# Mutating a nanobody against the ribonuclease P protein

The target is the ribonuclease P protein component from the Parcubacteria group.

Target sequence: MLNKKERLTKKEFDRFFSSGRRFHSPLFTLIHSQETSFHGAVVVGKKVFKRAVDRNRLRRRLYNILYRLSRESEQSGVYIILTKPQAGMVSFDELKKALESLVTQSLKTRT

Starting nanobody, numbered sequentially rather than by an antibody scheme: QVQLQESGGGLVQAGGSLRLSCAASGRISDIYSVGWYRQAPGKEREFVATIYTNGDTDYADSVKGRFTISRDNAKNTVYLQMNSLKPEDTAVYYCAAERRITYAEYQSGLGDDLYWGQGTQVTVSS

The predicted pose of the binder on its target:
């Protein structure tokens, strides 16, 4: 879903993972950093799904939601999404609403 | 391990004020942020406010202008000053601390996102 420019290198991911602001919900942790261009990453751990095929399906769904938000809202910045086990137990609509709410929260809480 | 102890909850009339305290102890040197969440009966736990180690703060829209989060580093204590309280502020308030961890630590299973206190009840009567 995300193009090459919108992906993070390993070095960039590690840096933003440590330095970004964190916003928590029952389904996700969003790590957000202010940057001039859009970047995204989705982490789905084995605690969410044991099978890789299930993790990859959830990852693709979340990337799709993030991609749409970036285009519709002309968002910039770095967005890293960490999934919690409960994210594997809810509908797509619940995932979408929860992620949209968390992204919105991250944009309203500026220093 | 990090231990959090909340205090300062109670019953107050609408329009009143309370100050909540969250004292941290244990392995506190790598705490990245300390924040407050609240849960009313039958509702999901919701974000209230956070203060980061660099002094930055974030607030939920519903409390901006009424609540102030602050920190006393000498006492390892974070405060939530709650003014102009409303009945809808009635909830159990939880303190939560987040450690700064690397991605490698997260992958290894060190990655509980937050340490939680036991909660303190705030009741705002009309």
């Amino acid at each position: 879903m995300l193009n090459k420019k919108e992906r993070l290198t390993k070095k960039e991911f590690d840096r933003f993972f440590s330095s970004g602001r964190r916003f928590h919900s029952p389904l996700f942790t969003l790590i957000h950093s202010q940057e001039t261009s859009f970047h995204g990453a989705v982490v789905v751990g084995k605690k969410v799904f044991k099978r890789a095929v299930d993790r990859n399906r959830l990852r693709r769904r979340l990337y799709n939601i993030l991609y749409r938000l970036s285009r519709e809202s002309e968002q910039s910045g770095v967005y890293i999404i960490l999934t919690k086990p409960q994210a594997g137990m809810v509908s797509f609509d619940e995932l979408k609403k929860a992620l949209e709410s968390l992204v919105t929260q991250s944009l309203k809480t500026r220093t | 391990q990090v231990q959090l102890q909340e205090s300062g909850g109670g019953l107050v009339q609408a329009g009143g004020s309370l100050r909540l305290s969250c004292a941290a102890s244990g392995r506190i040197s790598d705490i990245y942020s300390v924040g407050w969440y609240r849960q009313a009966p039958g509702k999901e736990r919701e974000f209230v406010a956070t203060i980061y180690t660099n002094g930055d703060t974030d607030y939920a829209d519903s409390v901006k202008g009424r609540f102030t989060i602050s920190r006393d580093n000498a006492k390892n204590t974070v405060y939530l000053q709650m003014n102009s309280l409303k009945p809808e502020d009635t909830a159990v308030y939880y303190c939560a601390a987040e450690r700064r961890i690397t991605y490698a630590e997260y992958q290894s299973g060190l990655g509980d996102d937050l340490y939680w206190g036991q909660g303190t009840q705030v009741t705002v009567s009309s």

All structures and effects on binding are computed predictions, untested by experiment.

## 1. Y52L, D113G and L114N

Problem: Binder Tyr52 in CDR2 rests against target Arg21. In CDR3, Asp113 grazes target His24 and Thr29, and Leu114 lies against His24. Weaker or stronger: the binder with Y52L, D113G and L114N?

Solution: Neither, by prediction, so the starting design remains the incumbent, the best so far. Asn114 keeps the His24 contact, but Leu52 and Gly113 have no steady partner, and binder Asp56 and Asp61 lose their salt bridges to target Arg21 and Lys108. The contacts do not explain why these losses cost so little.

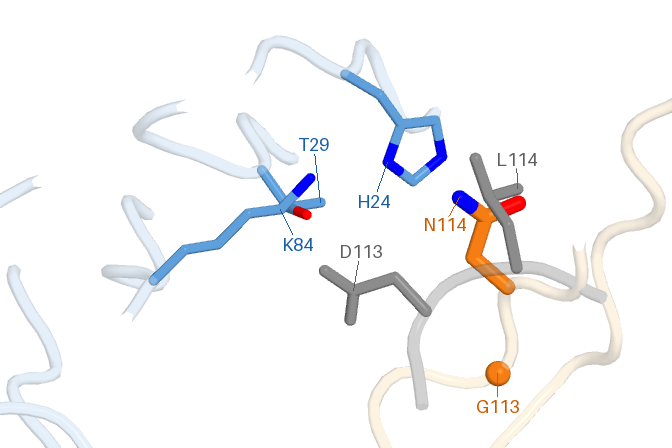
L114N and D113G near target His24, Thr29 and Lys84, with old side chains gray, new ones orange and target residues blue. The close-ups each come from a single predicted structure, whose polar contacts are dashed; some don't hold up in repeat predictions, and the text doesn't count them.

## 2. I101L

Problem: Binder Ile101 in CDR3 brushes target Phe17, Ser18 and Arg22. Does the nanobody bind better with I101L?

Solution: No, predicted binding is worse, and Ile101 stays. The variant cannot be placed reliably on the target. The two side chains are similar in size, so isoleucine's branching near the backbone may help shape the loop.

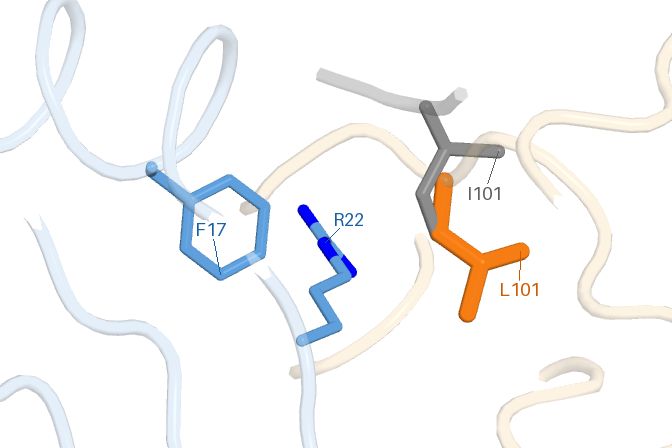
I101L beside target Phe17 and Arg22.

## 3. Y103W

Problem: Binder Tyr103 in CDR3 sits on a hydrophobic patch formed by target Phe13, Phe17 and Val43. Does binding rise after Y103W?

Solution: No, computed binding stays flat, and the incumbent stands. Trp103 covers the same residues, while binder Glu98 gains contact with target His24. The patch seems to accommodate a larger ring without rewarding it.

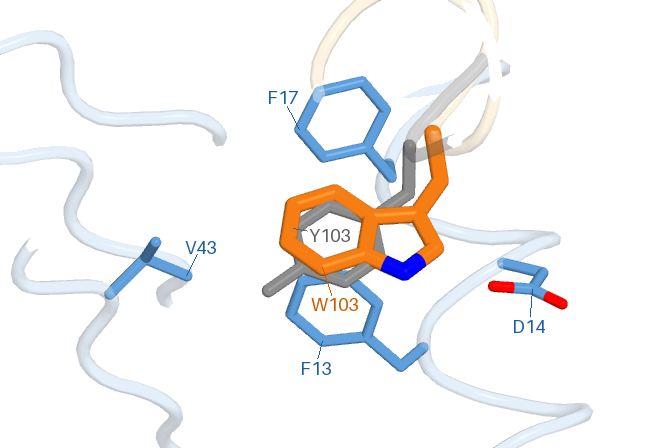
Y103W among target Phe13, Asp14, Phe17 and Val43.

## 4. Y59S

Problem: Binder Tyr59 in CDR2 only just reaches target Thr109. Is Y59S favourable for binding?

Solution: It is predicted to be neutral and is not kept. Ser59 makes no lasting contact, which suggests that the ring's light touch contributes little.

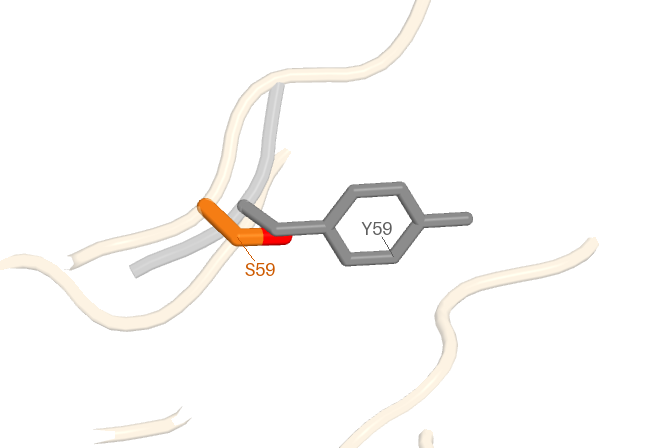
Y59S, with no target residue close enough to draw.

## 5. L114Y

Problem: Binder Leu114 lies against target His24. Judge the L114Y variant: does binding drop?

Solution: Yes, modelled binding drops, so Leu114 stays. No dependable binding arrangement emerges. Since asparagine is tolerated here in variant 1, albeit alongside other mutations, tyrosine's bulk is a likelier problem than its polarity.

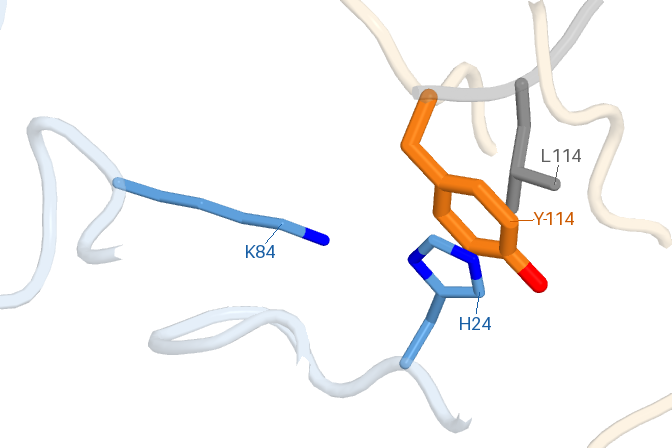
L114Y near target His24 and Lys84.

## 6. E98M

Problem: Binder Glu98 in CDR3 lies along target Arg22, forms a salt bridge with it and hydrogen-bonds to target His24. Weaker or stronger: the binder with E98M?

Solution: Weaker, by prediction, and Glu98 is retained. The variant's position on the target is uncertain. Methionine offers similar reach without a carboxylate, so losing the charge pair and hydrogen bond is the probable cause.

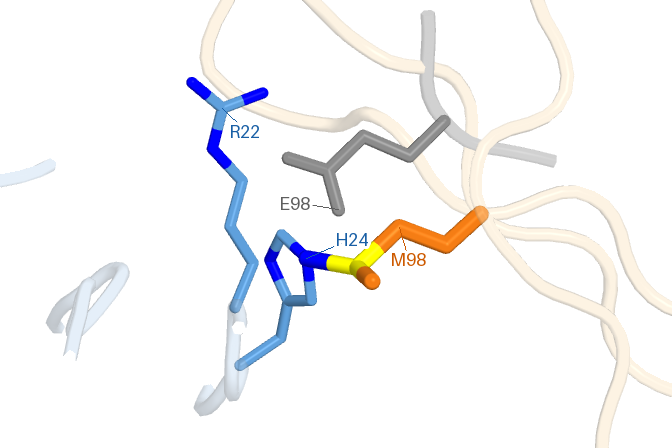
E98M beside target Arg22 and His24.

## 7. Y103F

Problem: Binder Tyr103 contacts target Phe13, Phe17 and Val43. Does the nanobody bind better with Y103F, which removes the hydroxyl?

Solution: Yes, predicted binding is better, and this variant becomes the incumbent. Phe103 keeps the same partners. Binder Thr57 gains a backbone hydrogen bond to target Arg21, and binder Asp58 and Lys64 settle against target Arg21 and Thr109 respectively, though binder Asp61 loses its salt bridge. A fully nonpolar ring may suit the patch better in this sequence context.

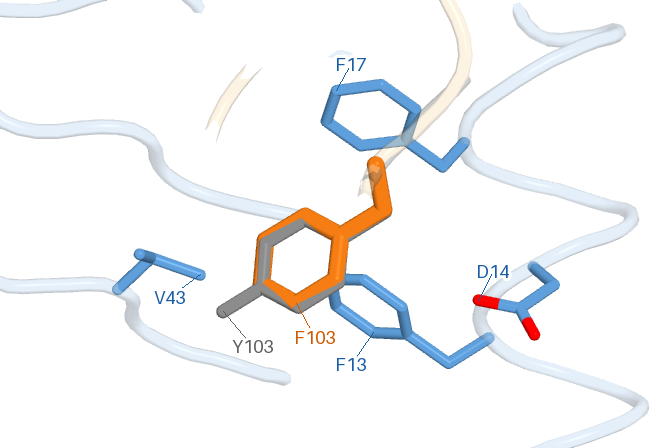
Y103F among target Phe13, Asp14, Phe17 and Val43.

## 8. T102Q

Problem: Binder Thr102 in CDR3 skims target Phe17. Does binding rise after T102Q?

Solution: No, computed binding falls sharply, and Thr102 stays. There is no trustworthy pose to inspect. The short, branched threonine perhaps supports the loop shape that presents neighbouring Phe103.

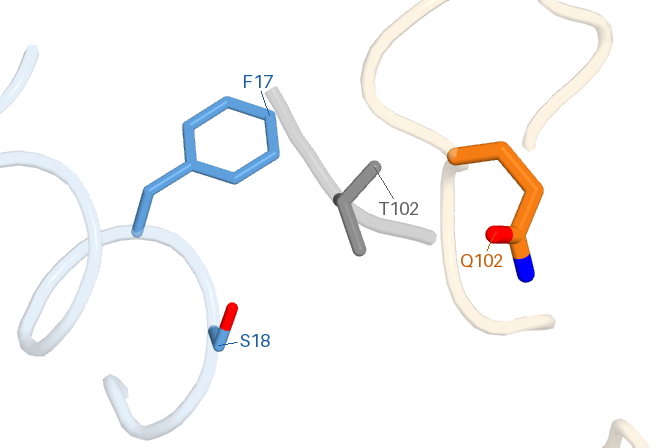
T102Q, laid onto the earlier design's pose, near target Phe17 and Ser18.

## 9. R100K

Problem: Binder Arg100 in CDR3 hydrogen-bonds to the backbone of target Ser18. Is R100K a favourable change?

Solution: It is neither favourable nor harmful in the prediction, and the incumbent stands. Lys100 keeps the positive charge but only grazes Ser18, so the hydrogen bond appears dispensable.

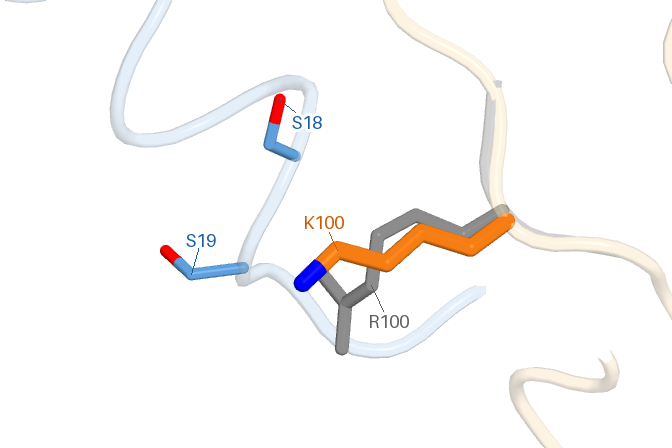
R100K beside target Ser18 and Ser19.

## 10. D113Y

Problem: In the incumbent, binder Asp113 has no consistent target partner. Judge the D113Y variant: does binding drop?

Solution: No, predicted binding climbs, and D113Y joins Y103F in the incumbent. Tyr113 lightly touches target Thr29 and Leu82. In the binder's framework, Tyr37 now meets target His24 and hydrogen-bonds to its backbone, while Phe47 trades packing against target Gln105 for Phe23. Binder Thr57 loses its bond to target Arg21, and binder Asp58 its contact with Phe23. The benefit may owe as much to this resettling as to the new ring's own contacts.

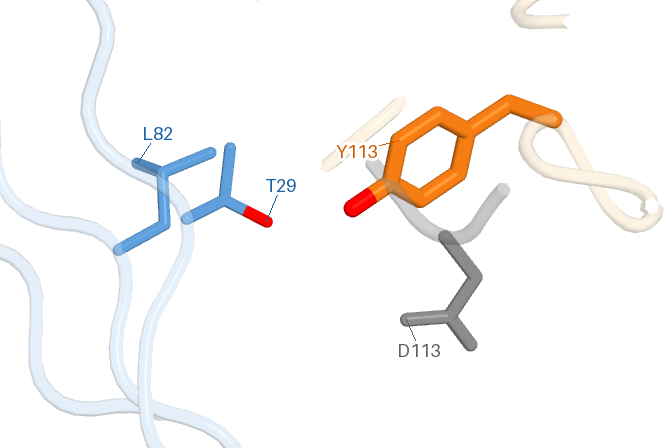
D113Y near target Thr29 and Leu82, with the old binder laid onto the new pose.

## 11. D56E

Problem: Binder Asp56 in CDR2 sits against target Arg21 in a salt bridge. Weaker or stronger: the binder with D56E?

Solution: Neither, as modelled, so Asp56 stays. Glu56 makes the same interactions, probably because the flexible arginine can meet an acid of either length.

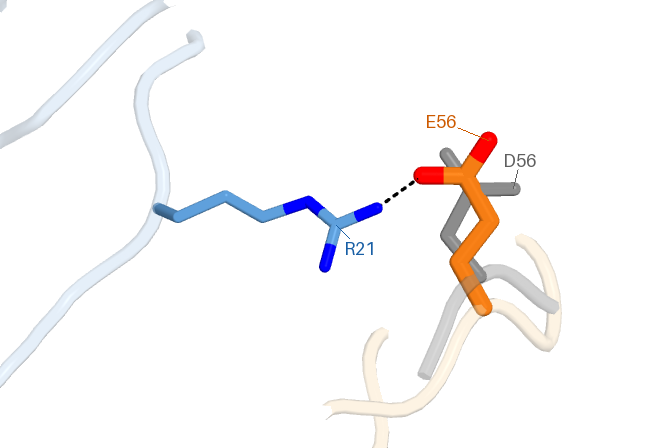
D56E beside target Arg21.

## 12. Y52F, Y106N and Y113L

Problem: Binder Tyr52 contacts target Arg21 and hydrogen-bonds to the backbone of Arg22. In CDR3, Tyr106 rests on target Phe17 and Leu82, and Tyr113 brushes target Thr29 and Leu82. Does the nanobody bind better with Y52F, Y106N and Y113L?

Solution: No, predicted binding is far worse, and none is kept. The complex has no reliable geometry. Placing a small, polar asparagine on a hydrophobic surface is a plausible cause, but the three effects cannot be separated.

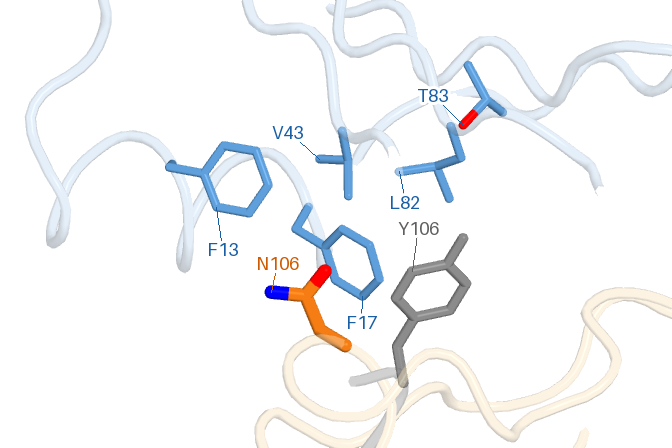
Y106N, laid onto the earlier design's pose, near target Phe13, Phe17, Val43, Leu82 and Thr83.

## 13. Y32F, F103Y and Y106F

Problem: Binder Tyr32 in CDR1 hydrogen-bonds to the target backbone at Ser19 and Gly20 and touches Ser19 and Arg22. Binder Phe103 covers target Phe13, Phe17 and Val43, while binder Tyr106 meets target Phe17 and Leu82. Does binding rise after Y32F, F103Y and Y106F?

Solution: Yes, computed binding rises, making this the incumbent and undoing Y103F. Phe32 keeps only the Arg22 contact, Tyr103 retains that position's partners, and Phe106 lies on target Val43 and Leu82. Binder Tyr59 and Asp61 gain backbone-to-backbone hydrogen bonds with target Arg110 and Lys108 respectively, and Asp61 forms a salt bridge with Arg110. Binder Lys64 lets go of target Lys108 and Thr109.

Phe106 may fit the hydrophobic surface better without a hydroxyl, but no single mutation can take the credit. Given variant 7, F103Y could even be a cost that the others outweigh.

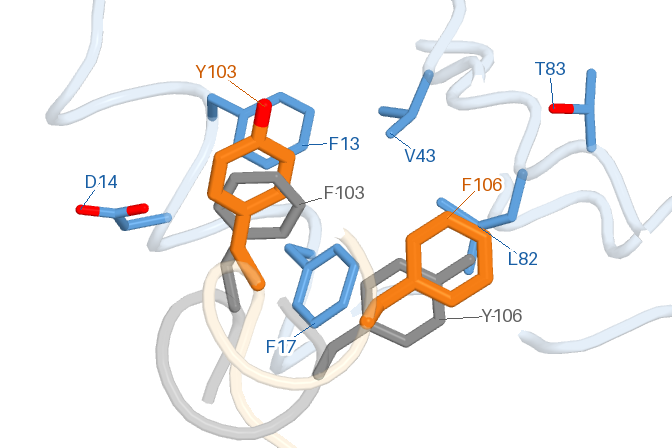
F103Y and Y106F among target Phe13, Asp14, Phe17, Val43, Leu82 and Thr83.

## 14. I101P

Problem: Binder Ile101 now makes only glancing contact with target Phe17. Is I101P favourable?

Solution: No, it is predicted to be strongly unfavourable and is discarded. Pro101 presses on target Phe17 and Leu82, but the nanobody sits in a different pose. Proline restricts the backbone, so this result, like I101L, suggests a role in loop shape.

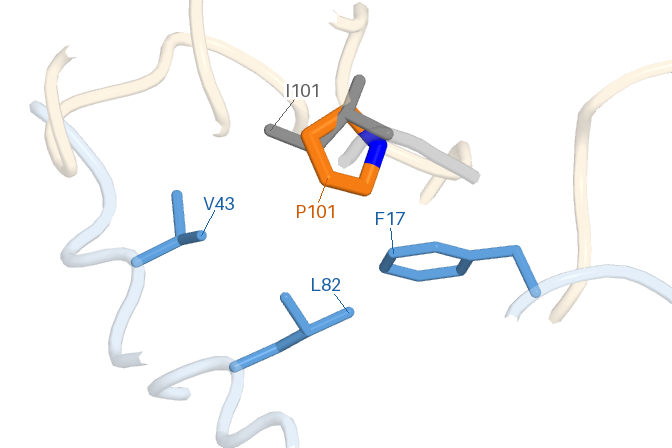
I101P near target Phe17, Val43 and Leu82, with the old binder laid onto the new pose.

## 15. Q107V

Problem: Binder Gln107 in CDR3 skims the target from Val43 to Lys46. Judge the Q107V variant: does binding drop?

Solution: No, modelled binding holds steady, and the incumbent remains. Val107 makes a backbone-to-backbone hydrogen bond with Lys46. Meanwhile, binder Asp58 leaves target Thr109, and binder Tyr59 and Asp61 lose their bonds to target Arg110. The gain and losses may cancel.

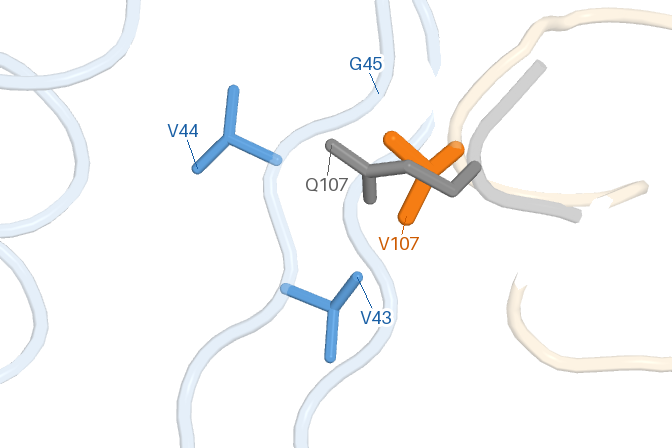
Q107V beside target Val43, Val44 and Gly45.

## 16. Q107Y

Problem: Binder Gln107 lies lightly along target Val43 to Lys46. Weaker or stronger: the binder with Q107Y?

Solution: Much weaker, by prediction, so Gln107 stays. The pose shifts, with Tyr107 contacting target Arg7 and Val43 and bonding to the backbone of target Leu8. Binder Ile101 and Tyr103 also gain contacts, but binder Tyr52 and Asp56 lose their packing against target Arg21, and Tyr52 its bond to target Arg22. Unlike valine, the large ring seems to find room at CDR2's expense.

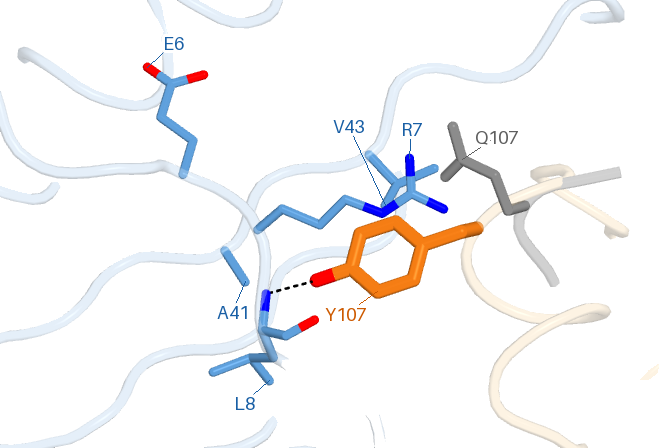
Q107Y near target Glu6, Arg7, Leu8, Ala41 and Val43, with the old binder laid onto the new pose.

## 17. T50E, Y52E and E98S

Problem: In CDR2, binder Thr50 grazes target Arg22, while binder Tyr52 rests on target Arg21 and Arg22 and bonds to the latter's backbone. Binder Glu98 engages target Arg22 and His24. Does the nanobody bind better with T50E, Y52E and E98S?

Solution: No, expected binding is far worse, and the incumbent stands. In a different pose, Glu50 forms a salt bridge with target Lys84, Glu52 touches Arg22 and hydrogen-bonds to His24, and Ser98 has no steady partner. The new acids apparently cannot replace the original interactions, though the blame cannot be apportioned.

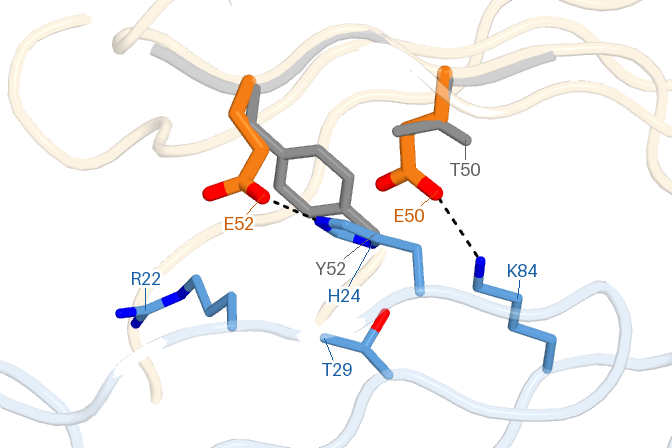
Y52E and T50E near target Arg22, His24, Thr29 and Lys84, with the old binder laid onto the new pose.

## 18. Y52D

Problem: Binder Tyr52 lies against target Arg21 and Arg22, with a hydrogen bond to the Arg22 backbone. Does binding rise after Y52D?

Solution: No, predicted binding falls steeply, and Tyr52 stays. The pose changes, and Asp52 scarcely reaches Arg22. Together with the tolerance of leucine in variant 1, this suggests that the position needs nonpolar bulk against the arginines more than an opposite charge.

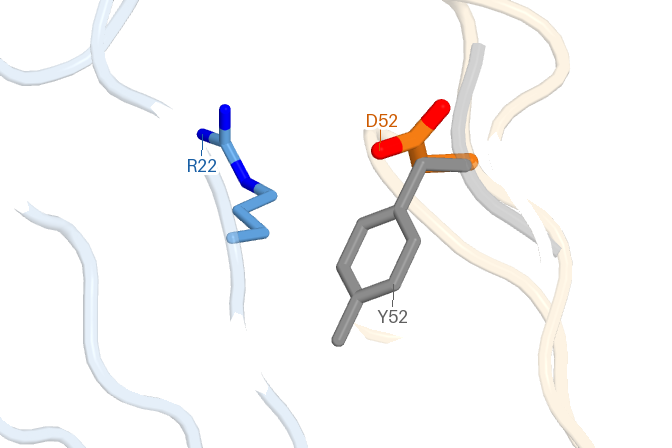
Y52D near target Arg22, with the old binder laid onto the new pose.

## What this target wants from a binder

The best design is variant 13, which differs from the start by Y32F, Y106F and D113Y. It is predicted to bind far better than the start, through a confidently modelled interface.

Final sequence: QVQLQESGGGLVQAGGSLRLSCAASGRISDIFSVGWYRQAPGKEREFVATIYTNGDTDYADSVKGRFTISRDNAKNTVYLQMNSLKPEDTAVYYCAAERRITYAEFQSGLGDYLYWGQGTQVTVSS

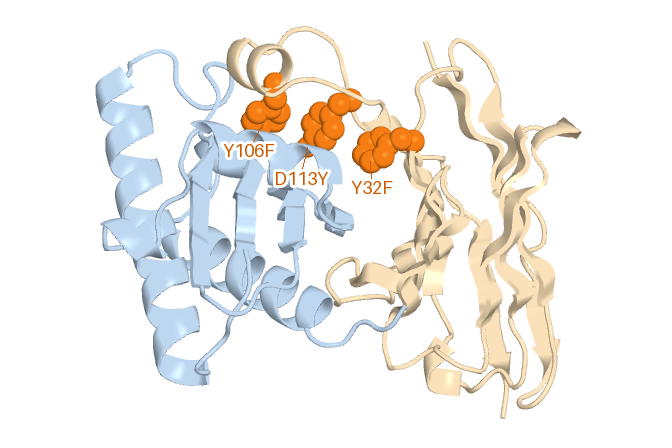
The final complex, with the target pale blue, the binder pale orange and side chains that differ from the start as orange spheres.

On the target's hydrophobic surface of Phe13, Phe17, Val43 and Leu82, the predictions favour aromatic rings at binder positions 103 and 106. Phenylalanine beats tyrosine at 103 as a single mutation, although the best design pairs Tyr103 with Phe106. Tyrosine is preferred to aspartate at binder position 113, where it finally contacts and hydrogen-bonds to target Thr29.

Along the target strand from Arg21 to His24, they favour acids combined with packing side chains. Binder Asp56 and Asp58 pair with Arg21, and binder Glu98 with Arg22, while binder Phe32 and Tyr52 supply rings. Binder Tyr37, Leu114 and Trp116 surround His24. The target's tail, Lys108 to Thr111, is held partly through backbone hydrogen bonds with binder Tyr59, Asp61 and Lys64.

The predictions argue against removing the binder's acid at 98, putting an acid at 52, or placing tyrosine at 107 or 114. They also favour leaving binder Ile101 and Thr102 alone: both hardly touch the target, yet every replacement tried weakens predicted binding.